Student: Which two proteins are we discussing? I have the target, a DUF982 domain-containing protein from Phyllobacterium (possibly one domain of it): MDQNDFQPLTLETDQLGNLQTIDSVQGALDFLAIKWPPENDHYREKAIKMCKLAQQGKASATVARDVFVEAAKQSGLVIHPGSVVK
And the 93-residue minibinder that serves as the starting design: SSSSSSELRDRIHLNYWRFLNEVELEPRSITKEELRRRFKEEAIRELSASSESSGESPEEIERLIDRVLREMQDFIDDSFDDIVRRQEERLRQ

This is the structural model for those sequences.
């Protein structure tokens, strides 16, 4: 509950096909802090603020996930939504 | 009532995030007061259009938007200042 779990996301983190799976608001925040492309810092900062609202209970984990997905797409990251689907 | 309101609350948060990203890309800065008013007006339009099949009235949507904006006031104030500053720095380059 404090961690705000959400339906998993798998992202490609570079052009070598490296993958990372994120399934919580904290996981999204860690990725935003550590692995985000530096040329897209404005999407990163705004996404961080929304995820922190979710940790405070002022936004849902679903919103934080949706914001993270949009920020990733705007930053050129590839999202693999079917990681949980055959 | 609470299930429907929870979905609208989520959409208001997403609309806020998208609005900030769009404003930062605009070719000129505007005042914080103008930005807040624009966000509310755009959120009402978008959420009213998307909620027509679910039956919420525009007045119900506006009340929820006002509540969410009050809850987010500190984040809105901080994010407006940051975005306007970054926009002005980008345009000066």
């Amino acid at each position: 509950m404090d961690q705000n779990d959400f339906q998993p996301l798998t992202l490609e983190t570079d052009q070598l096909g490296n993958l990372q799976t994120i399934d919580s608001v904290q996981g999204a925040l860690d990725f935003l802090a550590i692995k985000w492309p530096p040329e897209n810092d404005h999407y990163r900062e705004k996404a961080i603020k929304m995820c922190k609202l979710a940790q405070q209970g002022k936004a849902s984990a679903t919103v934080a996930r949706d914001v993270f997905v949009e920020a990733a797409k705007q930053s050129g990251l590839v999202i693999h939504p079917g990681s949980v689907v055959k | 009532s609470s299930s429907s309101s929870s979905e609208l609350r989520d959409r208001i948060h997403l609309n806020y995030w998208r609005f900030l990203n769009e404003v930062e890309l605009e070719p000129r800065s505007i005042t914080k007061e103008e930005l807040r008013r624009r966000f509310k007006e755009e959120a009402i339009r978008e959420l009213s259009a998307s909620s027509e099949s679910s039956g919420e009235s525009p007045e119900e949507i506006e009340r929820l938007i006002d509540r969410v904006l009050r809850e987010m006031q500190d984040f809105i104030d901080d994010s407006f200042d940051d975005i306007v500053r970054r926009q002005e720095e980008r345009l000066r380059q």
Where do they meet?

Tutor: On the target, mostly along helices: His42 to Leu53, then Thr62 to Gln74, with a loop at Lys58 to Ser60 between them. The binder uses its first and third helices. On helix 1, Asp10 hydrogen-bonds to target Ser60 and packs on Val63, His13 and Leu14 settle nearby, and Trp17 lies across Lys46, Met50, Val67, Glu70 and Ala71. Arg18 pairs with target Glu70, Asn21 meets Tyr43 and Lys46, and Glu24 pairs with Lys46. On helix 3, Met72 and Phe75 cover Leu53 and Lys49, while Asp82 pairs with Lys49 and Arg86 with Glu45. Structures and verdicts alike come from computation; nobody has measured this binding. Each design is compared with the best so far, which I call the reference.

Student: Does leucine 25 to glutamate improve binding, or is it a liability?

Tutor: It improves predicted binding, so this design becomes the reference. Residue 25 is on the binder's helix 1, near target His42. Leu25 has no steady contact with the target, whereas Glu25 forms a hydrogen bond to His42. A likely reason is polarity: a carboxylate can bond with a histidine, and a leucine side chain cannot.

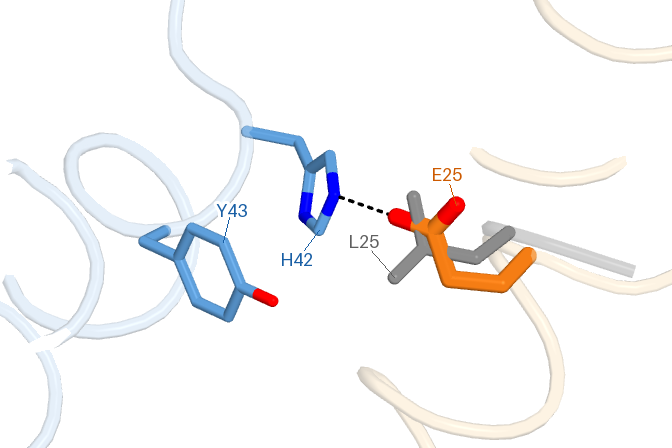
Leucine 25 to glutamate on the binder, with the old side chain in gray, the new one in orange, and target residues His42 and Tyr43 in blue. In every panel, a dashed line is a polar contact in that particular model; only those that persist from model to model count as bonds in the text.

Student: Any binding benefit from glutamate 25 to glutamine together with phenylalanine 75 to tyrosine?

Tutor: No predicted benefit, and no harm: the design ranks about level, and the reference keeps Glu25 and Phe75. Gln25 only grazes His42, where Glu25 has a hydrogen bond. On helix 3, Phe75 packs on target Lys52, Leu53 and Gln56, while Tyr75 packs on Lys49, Met50 and Leu53. Binder Met72 also loses its contact with Leu53. Tyrosine keeps the aromatic ring, which may be why this surface accepts it, but the paired test can't show whether one replacement offsets the other.

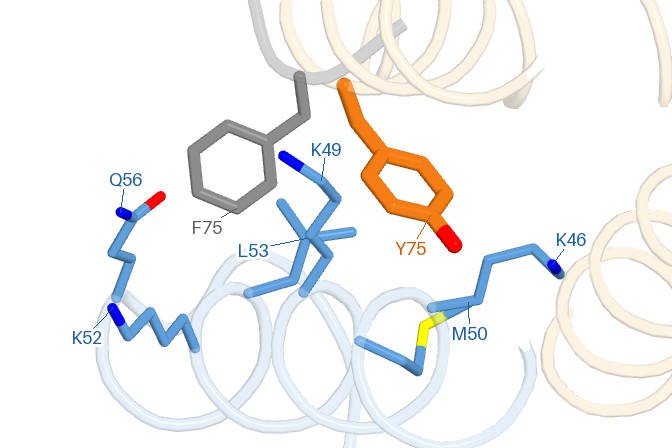
Phenylalanine 75 to tyrosine on the binder, beside target residues Lys46, Lys49, Met50, Lys52, Leu53 and Gln56.

Student: Had asparagine 21 to aspartate and glutamate 25 to histidine been chosen, would the binder hold the target more firmly?

Tutor: No, far less firmly by prediction, and the reference stands. In the reference, Asn21 packs on target Tyr43 and Glu25 hydrogen-bonds to His42. With both replaced, the model finds no docking it trusts, so there are no new contacts to read. One possible factor is that His25 gives up the negative charge of Glu25 beside the target's own histidine. The two changes arrive together, though, so neither can be blamed alone.

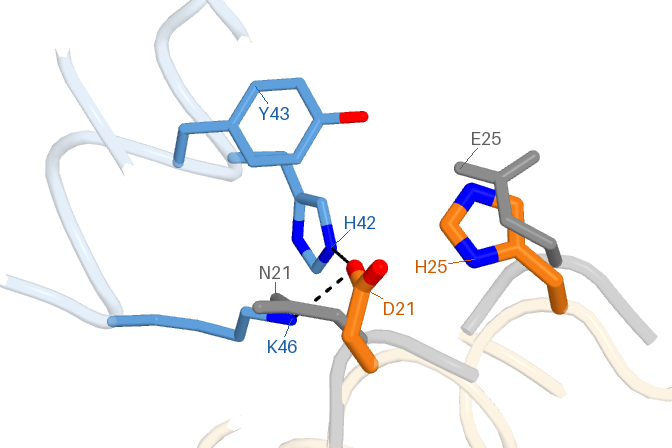
Asparagine 21 to aspartate and glutamate 25 to histidine on the binder, near target residues His42, Tyr43 and Lys46.

Student: Does the variant with glutamate 25 to arginine and glutamate 71 to glutamine gain or lose affinity compared with the reference?

Tutor: It loses a great deal of predicted affinity, and the reference is unchanged. Glu25 holds its hydrogen bond to His42, while Glu71, on helix 3, just reaches target Lys58. The variant has no reliably predicted docking, so what Arg25 and Gln71 would touch is unknown. Both replacements remove a negative charge from the binder, and Arg25 adds a positive one. That may suit a lysine-bearing surface poorly, but the test doesn't separate the two positions.

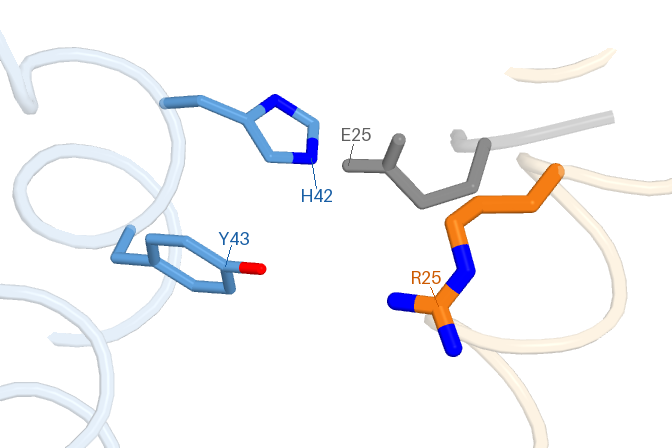
Glutamate 25 to arginine on the binder, near target residues His42 and Tyr43.

Student: Would a variant with tryptophan 17 to tyrosine, serine 51 to proline and aspartate 78 to glutamate be a stronger or a weaker candidate?

Tutor: Stronger, according to the prediction, and all three replacements pass into the reference. Trp17, in the middle of helix 1, packs on target Tyr43, Lys46, Ala47, Val67, Glu70 and Ala71 and hydrogen-bonds to Glu70. Tyr17 packs on fewer residues, Lys46, Val67 and Ala71, and hydrogen-bonds to Gln74 instead. Residue 51 sits in a loop with no steady target contact before or after. On helix 3, Asp78 has a salt bridge with Lys49, which Glu78 only brushes in this model. The contacts shrink overall, so they don't explain the gain, and no single replacement earns the credit.

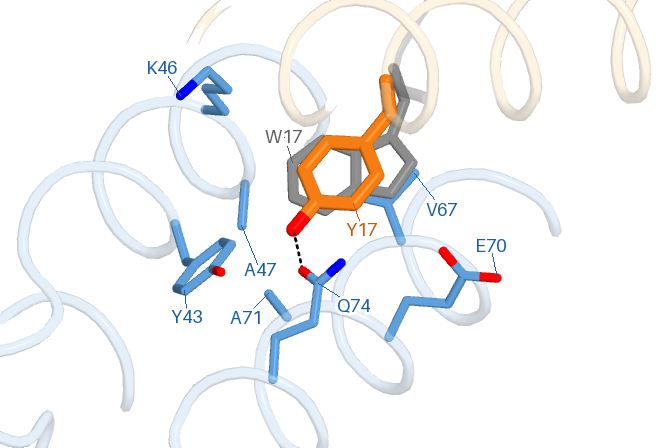
Tryptophan 17 to tyrosine on the binder, beside target residues Tyr43, Lys46, Ala47, Val67, Glu70, Ala71 and Gln74.

Student: Good or bad for binding: tyrosine 17 to leucine?

Tutor: Bad, by a wide predicted margin, so Tyr17 stays. It packs on Lys46, Val67 and Ala71 and hydrogen-bonds to Gln74. With Leu17, the docking can no longer be predicted with confidence. This is a single replacement, so the loss belongs to it. Leucine is greasy enough for Val67 and Ala71 but has neither an aromatic ring nor a hydroxyl, and the lack of one or both probably matters.

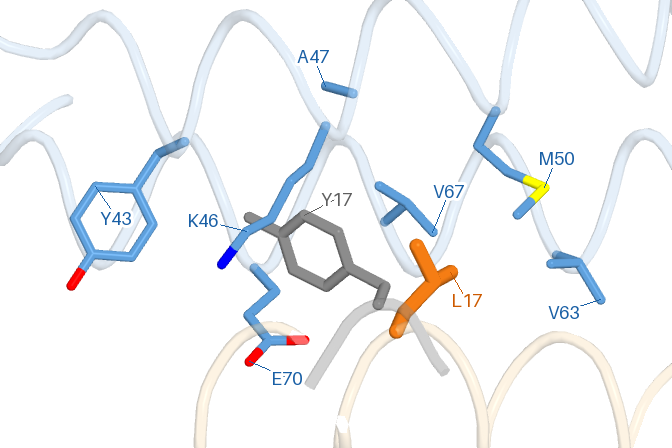
Tyrosine 17 to leucine on the binder, beside target residues Tyr43, Lys46, Ala47, Met50, Val63, Val67 and Glu70.

Student: Does glutamate 25 to aspartate improve binding, or is it a liability?

Tutor: It's a liability: predicted binding is worse, and Glu25 stays. In the current reference, Glu25 lightly touches target His42 and Tyr43. Asp25 reaches neither steadily, although neighbouring Asn21 gains packing on Lys46. The charge is the same and the side chain is shorter, so reach is the probable problem.

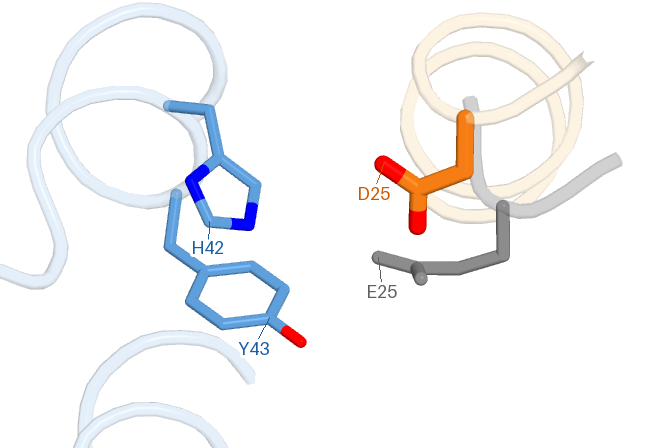
Glutamate 25 to aspartate on the binder, near target residues His42 and Tyr43.

Student: Any binding benefit from glutamate 25 to glutamine plus phenylalanine 75 to lysine?

Tutor: None; the pair is a serious liability in the prediction, and the reference is kept. Phe75 now packs on target Lys49, Met50 and Leu53, and Glu25 grazes His42 and Tyr43. The variant yields no dependable docking. Lys75 would put a positive charge beside Lys49 in place of an aromatic ring, which makes it the more suspect change. Gln25 is present too, so that remains a suspicion.

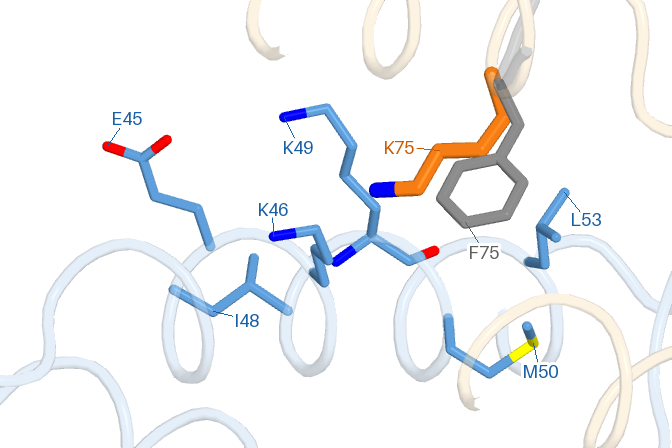
Phenylalanine 75 to lysine on the binder, laid onto the earlier design's pose, with target residues Glu45, Lys46, Ile48, Lys49, Met50 and Leu53.

Student: With tyrosine 17 to asparagine and arginine 86 to glutamine, would the binder hold on more firmly?

Tutor: No, much less firmly, the model expects, and neither replacement is adopted. Tyr17 has its packing on Lys46, Val67 and Ala71 and its bond to Gln74. Arg86, on helix 3, packs on His42 and forms a salt bridge with target Glu45, though it also sits near the like-charged Lys46. No trustworthy docking emerges for the variant. Asn17 is smaller and not aromatic, and Gln86 cannot form a salt bridge, so either loss could contribute.

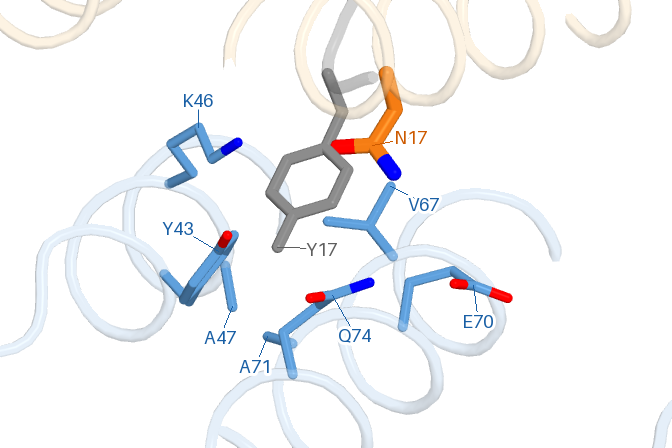
Tyrosine 17 to asparagine on the binder, beside target residues Tyr43, Lys46, Ala47, Val67, Glu70, Ala71 and Gln74.

Student: Does the variant with tyrosine 17 to aspartate and glutamate 71 to methionine gain or lose affinity?

Tutor: It loses affinity heavily in the prediction, and the reference remains. Here the contacts can be read. Asp17 forms a salt bridge with target Lys46 and still packs on Val67, but the contacts with Ala71 and Gln74 are gone. Met71 grazes Lys58 just as Glu71 does. Elsewhere, His13 loses Met50, and Arg18 loses both its packing and its salt bridge with Glu70. The new charge pair apparently doesn't make up for the lost aromatic bulk, although Met71 may share the blame.

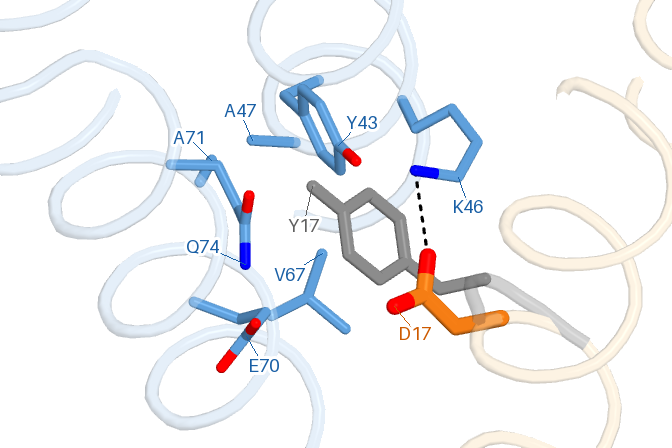
Tyrosine 17 to aspartate on the binder, beside target residues Tyr43, Lys46, Ala47, Val67, Glu70, Ala71 and Gln74.

Student: Would an aspartate 10 to lysine variant be a stronger or a weaker candidate?

Tutor: Weaker, the prediction says, so Asp10 stays. It sits early in helix 1, hydrogen-bonded to target Ser60 and packed on Val63. Lys10 keeps the packing but not the hydrogen bond, and Tyr17 loses its contact with Ala71. The missing bond to Ser60 is the likeliest reason.

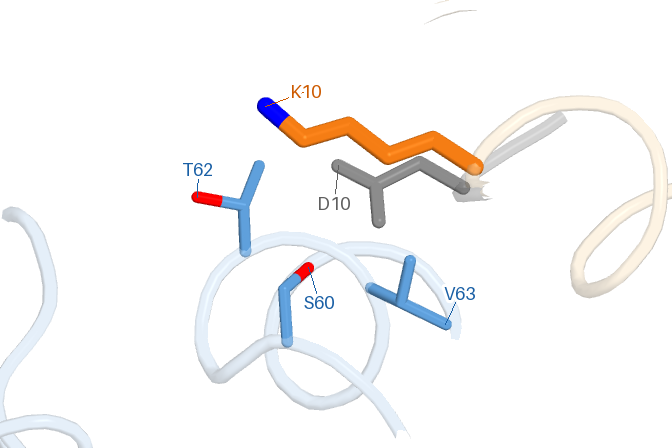
Aspartate 10 to lysine on the binder, near target residues Ser60, Thr62 and Val63.

Student: Good or bad for binding: aspartate 10 to alanine?

Tutor: Bad, and the predicted drop is large; the reference keeps Asp10. Ala10 loses the hydrogen bond to Ser60 and merely grazes Val63. Lys10 loses that bond too but still packs on Val63, and its predicted setback is smaller. That suggests both the polar contact and the side chain's bulk count here.

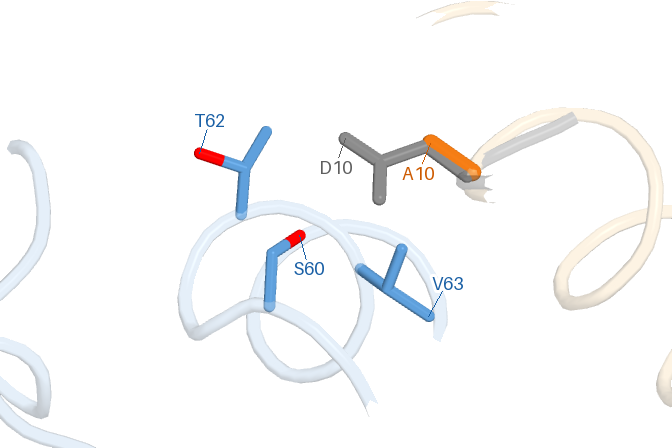
Aspartate 10 to alanine on the binder, near target residues Ser60, Thr62 and Val63.

Student: Does glutamate 25 to asparagine improve binding, or is it a liability?

Tutor: It's a marked liability in the prediction, and Glu25 is retained. The light touches on His42 and Tyr43 become no steady contact at all. Other helix 1 contacts go as well: Tyr17 with Ala71, Arg18 packing on Glu70, and Asn21 with Tyr43. Asparagine is both shorter than glutamate and uncharged, and that combination may be what costs so much.

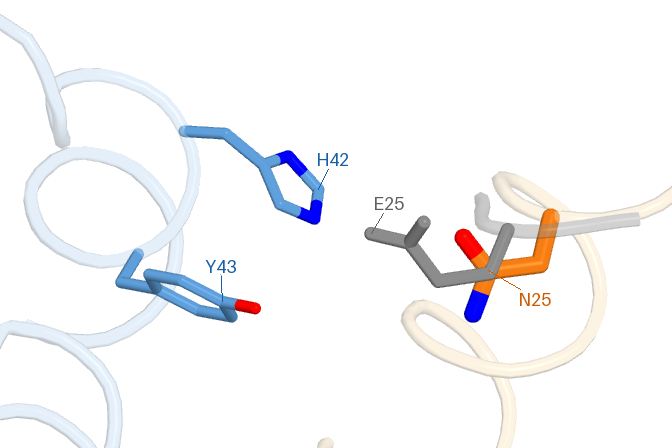
Glutamate 25 to asparagine on the binder, near target residues His42 and Tyr43.

Student: Any binding benefit from glutamine 87 to lysine with leucine 91 to alanine?

Tutor: Yes, a predicted benefit, and both replacements join the reference. They lie towards the end of helix 3, and neither position has a steady target contact before or after. The one gain is elsewhere, where Tyr17 now also packs on Gln74. Contacts alone don't explain the improvement, and the two replacements can't be told apart.

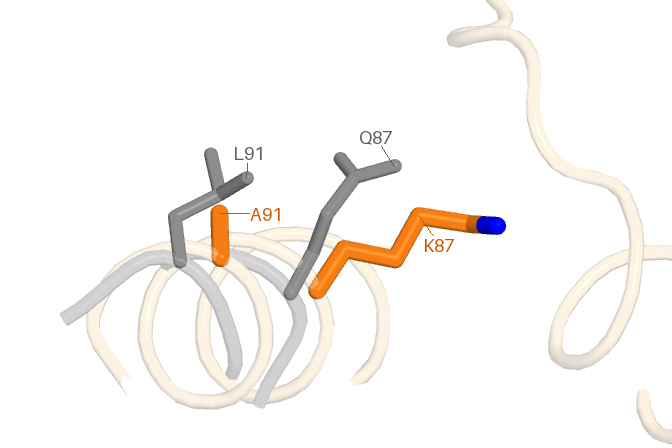
Glutamine 87 to lysine and leucine 91 to alanine on the binder, with no target residue close enough to be drawn.

Student: Had arginine 28 been changed to glutamate, would the binder hold on more firmly?

Tutor: No, about as firmly as before, by prediction, so Arg28 stays. This loop residue has no steady target contact in either form. Tyr17 loses its packing on Gln74, with little apparent effect. A position so detached from the target can probably take either charge.

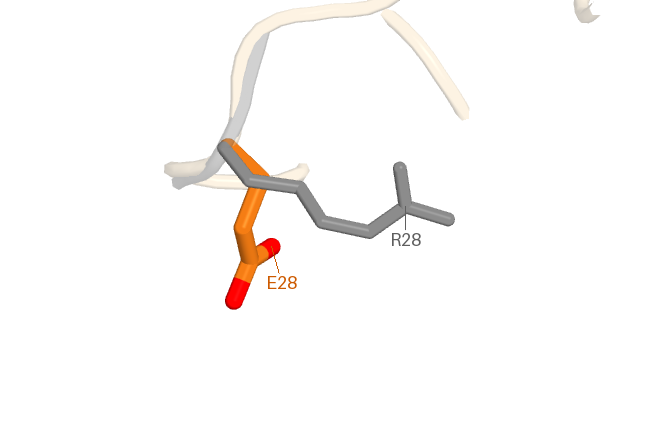
Arginine 28 to glutamate on the binder, with no target residue close enough to be drawn.

Student: Does the variant with arginine 18 to phenylalanine, glutamate 24 to aspartate and serine 79 to glutamine gain or lose affinity?

Tutor: It loses predicted affinity, and none of the three is kept. Arg18 has a salt bridge with target Glu70; Phe18 can only pack on it. Asp24 preserves what Glu24 does, packing on His42 and pairing with Lys46. On helix 3, Ser79 brushes Lys49, and Gln79 brushes Lys46 as well. The lost charge pair at residue 18 is the clearest deficit, but three changes at once leave the cause open.

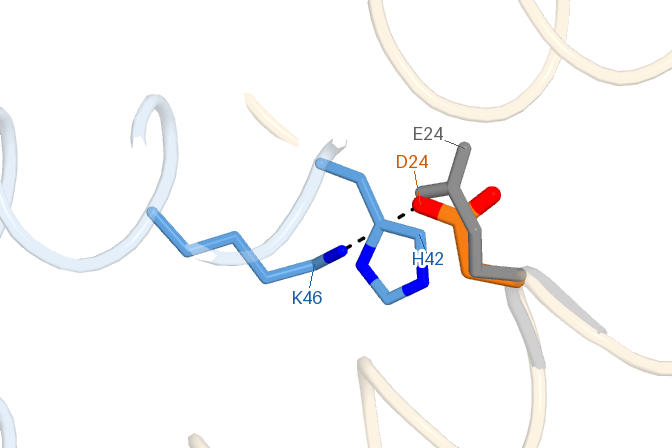
Glutamate 24 to aspartate on the binder, near target residues His42 and Lys46.

Student: Would a glutamate 25 to lysine variant be a stronger or a weaker candidate?

Tutor: Weaker, as modelled, and Glu25 holds its place. In this reference it hydrogen-bonds to target Tyr43, which Lys25 only grazes. Lysine is long enough to reach, so the reversed charge is the more probable fault.

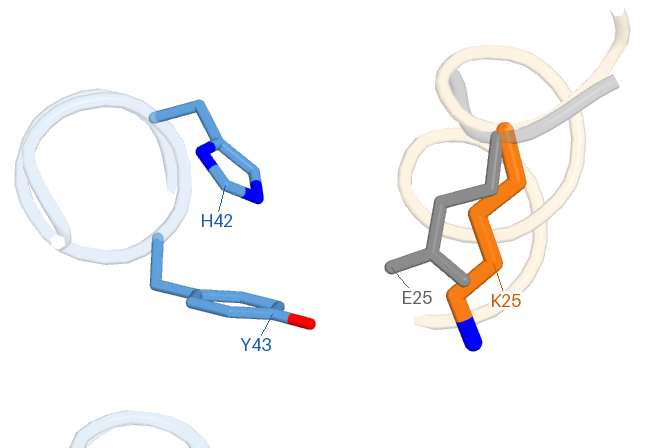
Glutamate 25 to lysine on the binder, near target residues His42 and Tyr43.

Student: Good or bad for binding: serine 5 to valine with glutamate 78 to aspartate?

Tutor: Neither good nor bad: predicted binding is about equal, and the reference stays put. Residue 5, near the start of helix 1, has no steady target contact either way. Glu78 has a salt bridge with Lys49 in this reference, and Asp78 just brushes that lysine. Meanwhile His13 gains a hydrogen bond to the backbone of target Lys58. That gain may offset the weaker pairing, though this is only a guess.

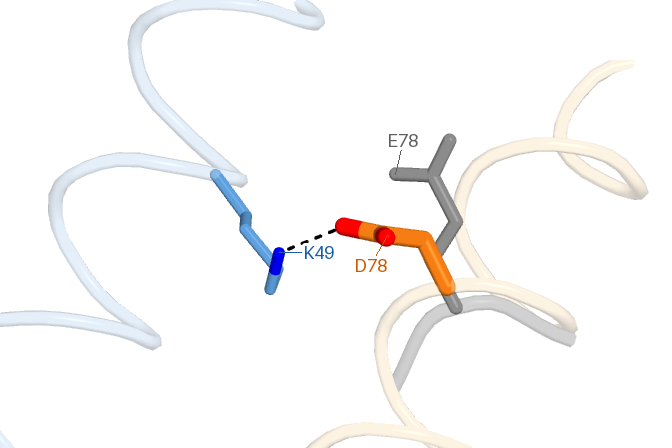
Glutamate 78 to aspartate on the binder, near target residue Lys49.

Student: Which design stands at the end, then?

Tutor: The reference carrying Tyr17, Glu25, Pro51, Glu78, Lys87 and Ala91. It is predicted to bind far better than the starting design, with a confidently modelled interface: SSSSSSELRDRIHLNYYRFLNEVEEEPRSITKEELRRRFKEEAIRELSASPESSGESPEEIERLIDRVLREMQDFIDESFDDIVRRKEERARQ

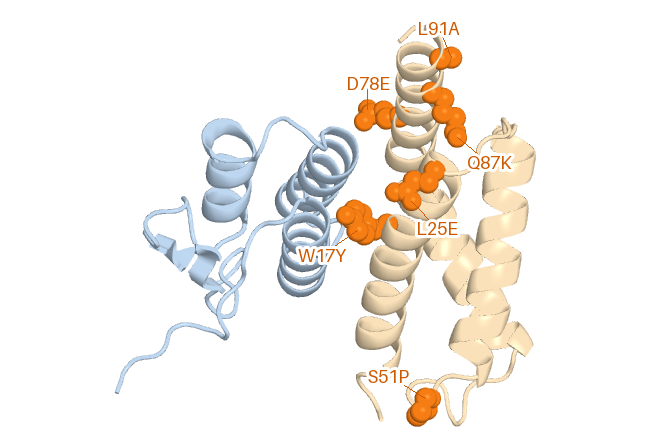
The whole final complex, with the target in pale blue, the binder in pale orange, and the side chains that differ from the start as orange spheres.

Student: What does this target want from a binder?

Tutor: The predictions favor an aromatic side chain at binder residue 17, against target Lys46, Val67, Ala71 and Gln74. Tyrosine is in the best design and tryptophan in the start, while leucine fails alone and asparagine and aspartate fail in company. At residue 25 they favor glutamate, which is long and negative, near His42 and Tyr43. Aspartate, asparagine and lysine each do worse alone; glutamine is harmless in one pairing and part of a large loss in another. At residue 10, keep aspartate for Ser60 and Val63.

Residue 75 seems to want an aromatic ring over Lys49, Met50 and Leu53, and lysine there looks risky, though it is tested only alongside another change. The target's charges also invite partners: acids at 24, 78 and 82 for Lys46 and Lys49, and arginines at 18 and 86 for Glu70 and Glu45. That advice rests mostly on the modelled contacts, since no replacement isolates those positions. Finally, residues far from the target can still matter: the change at 87 and 91 helps in the prediction without touching it, for reasons the contacts don't reveal.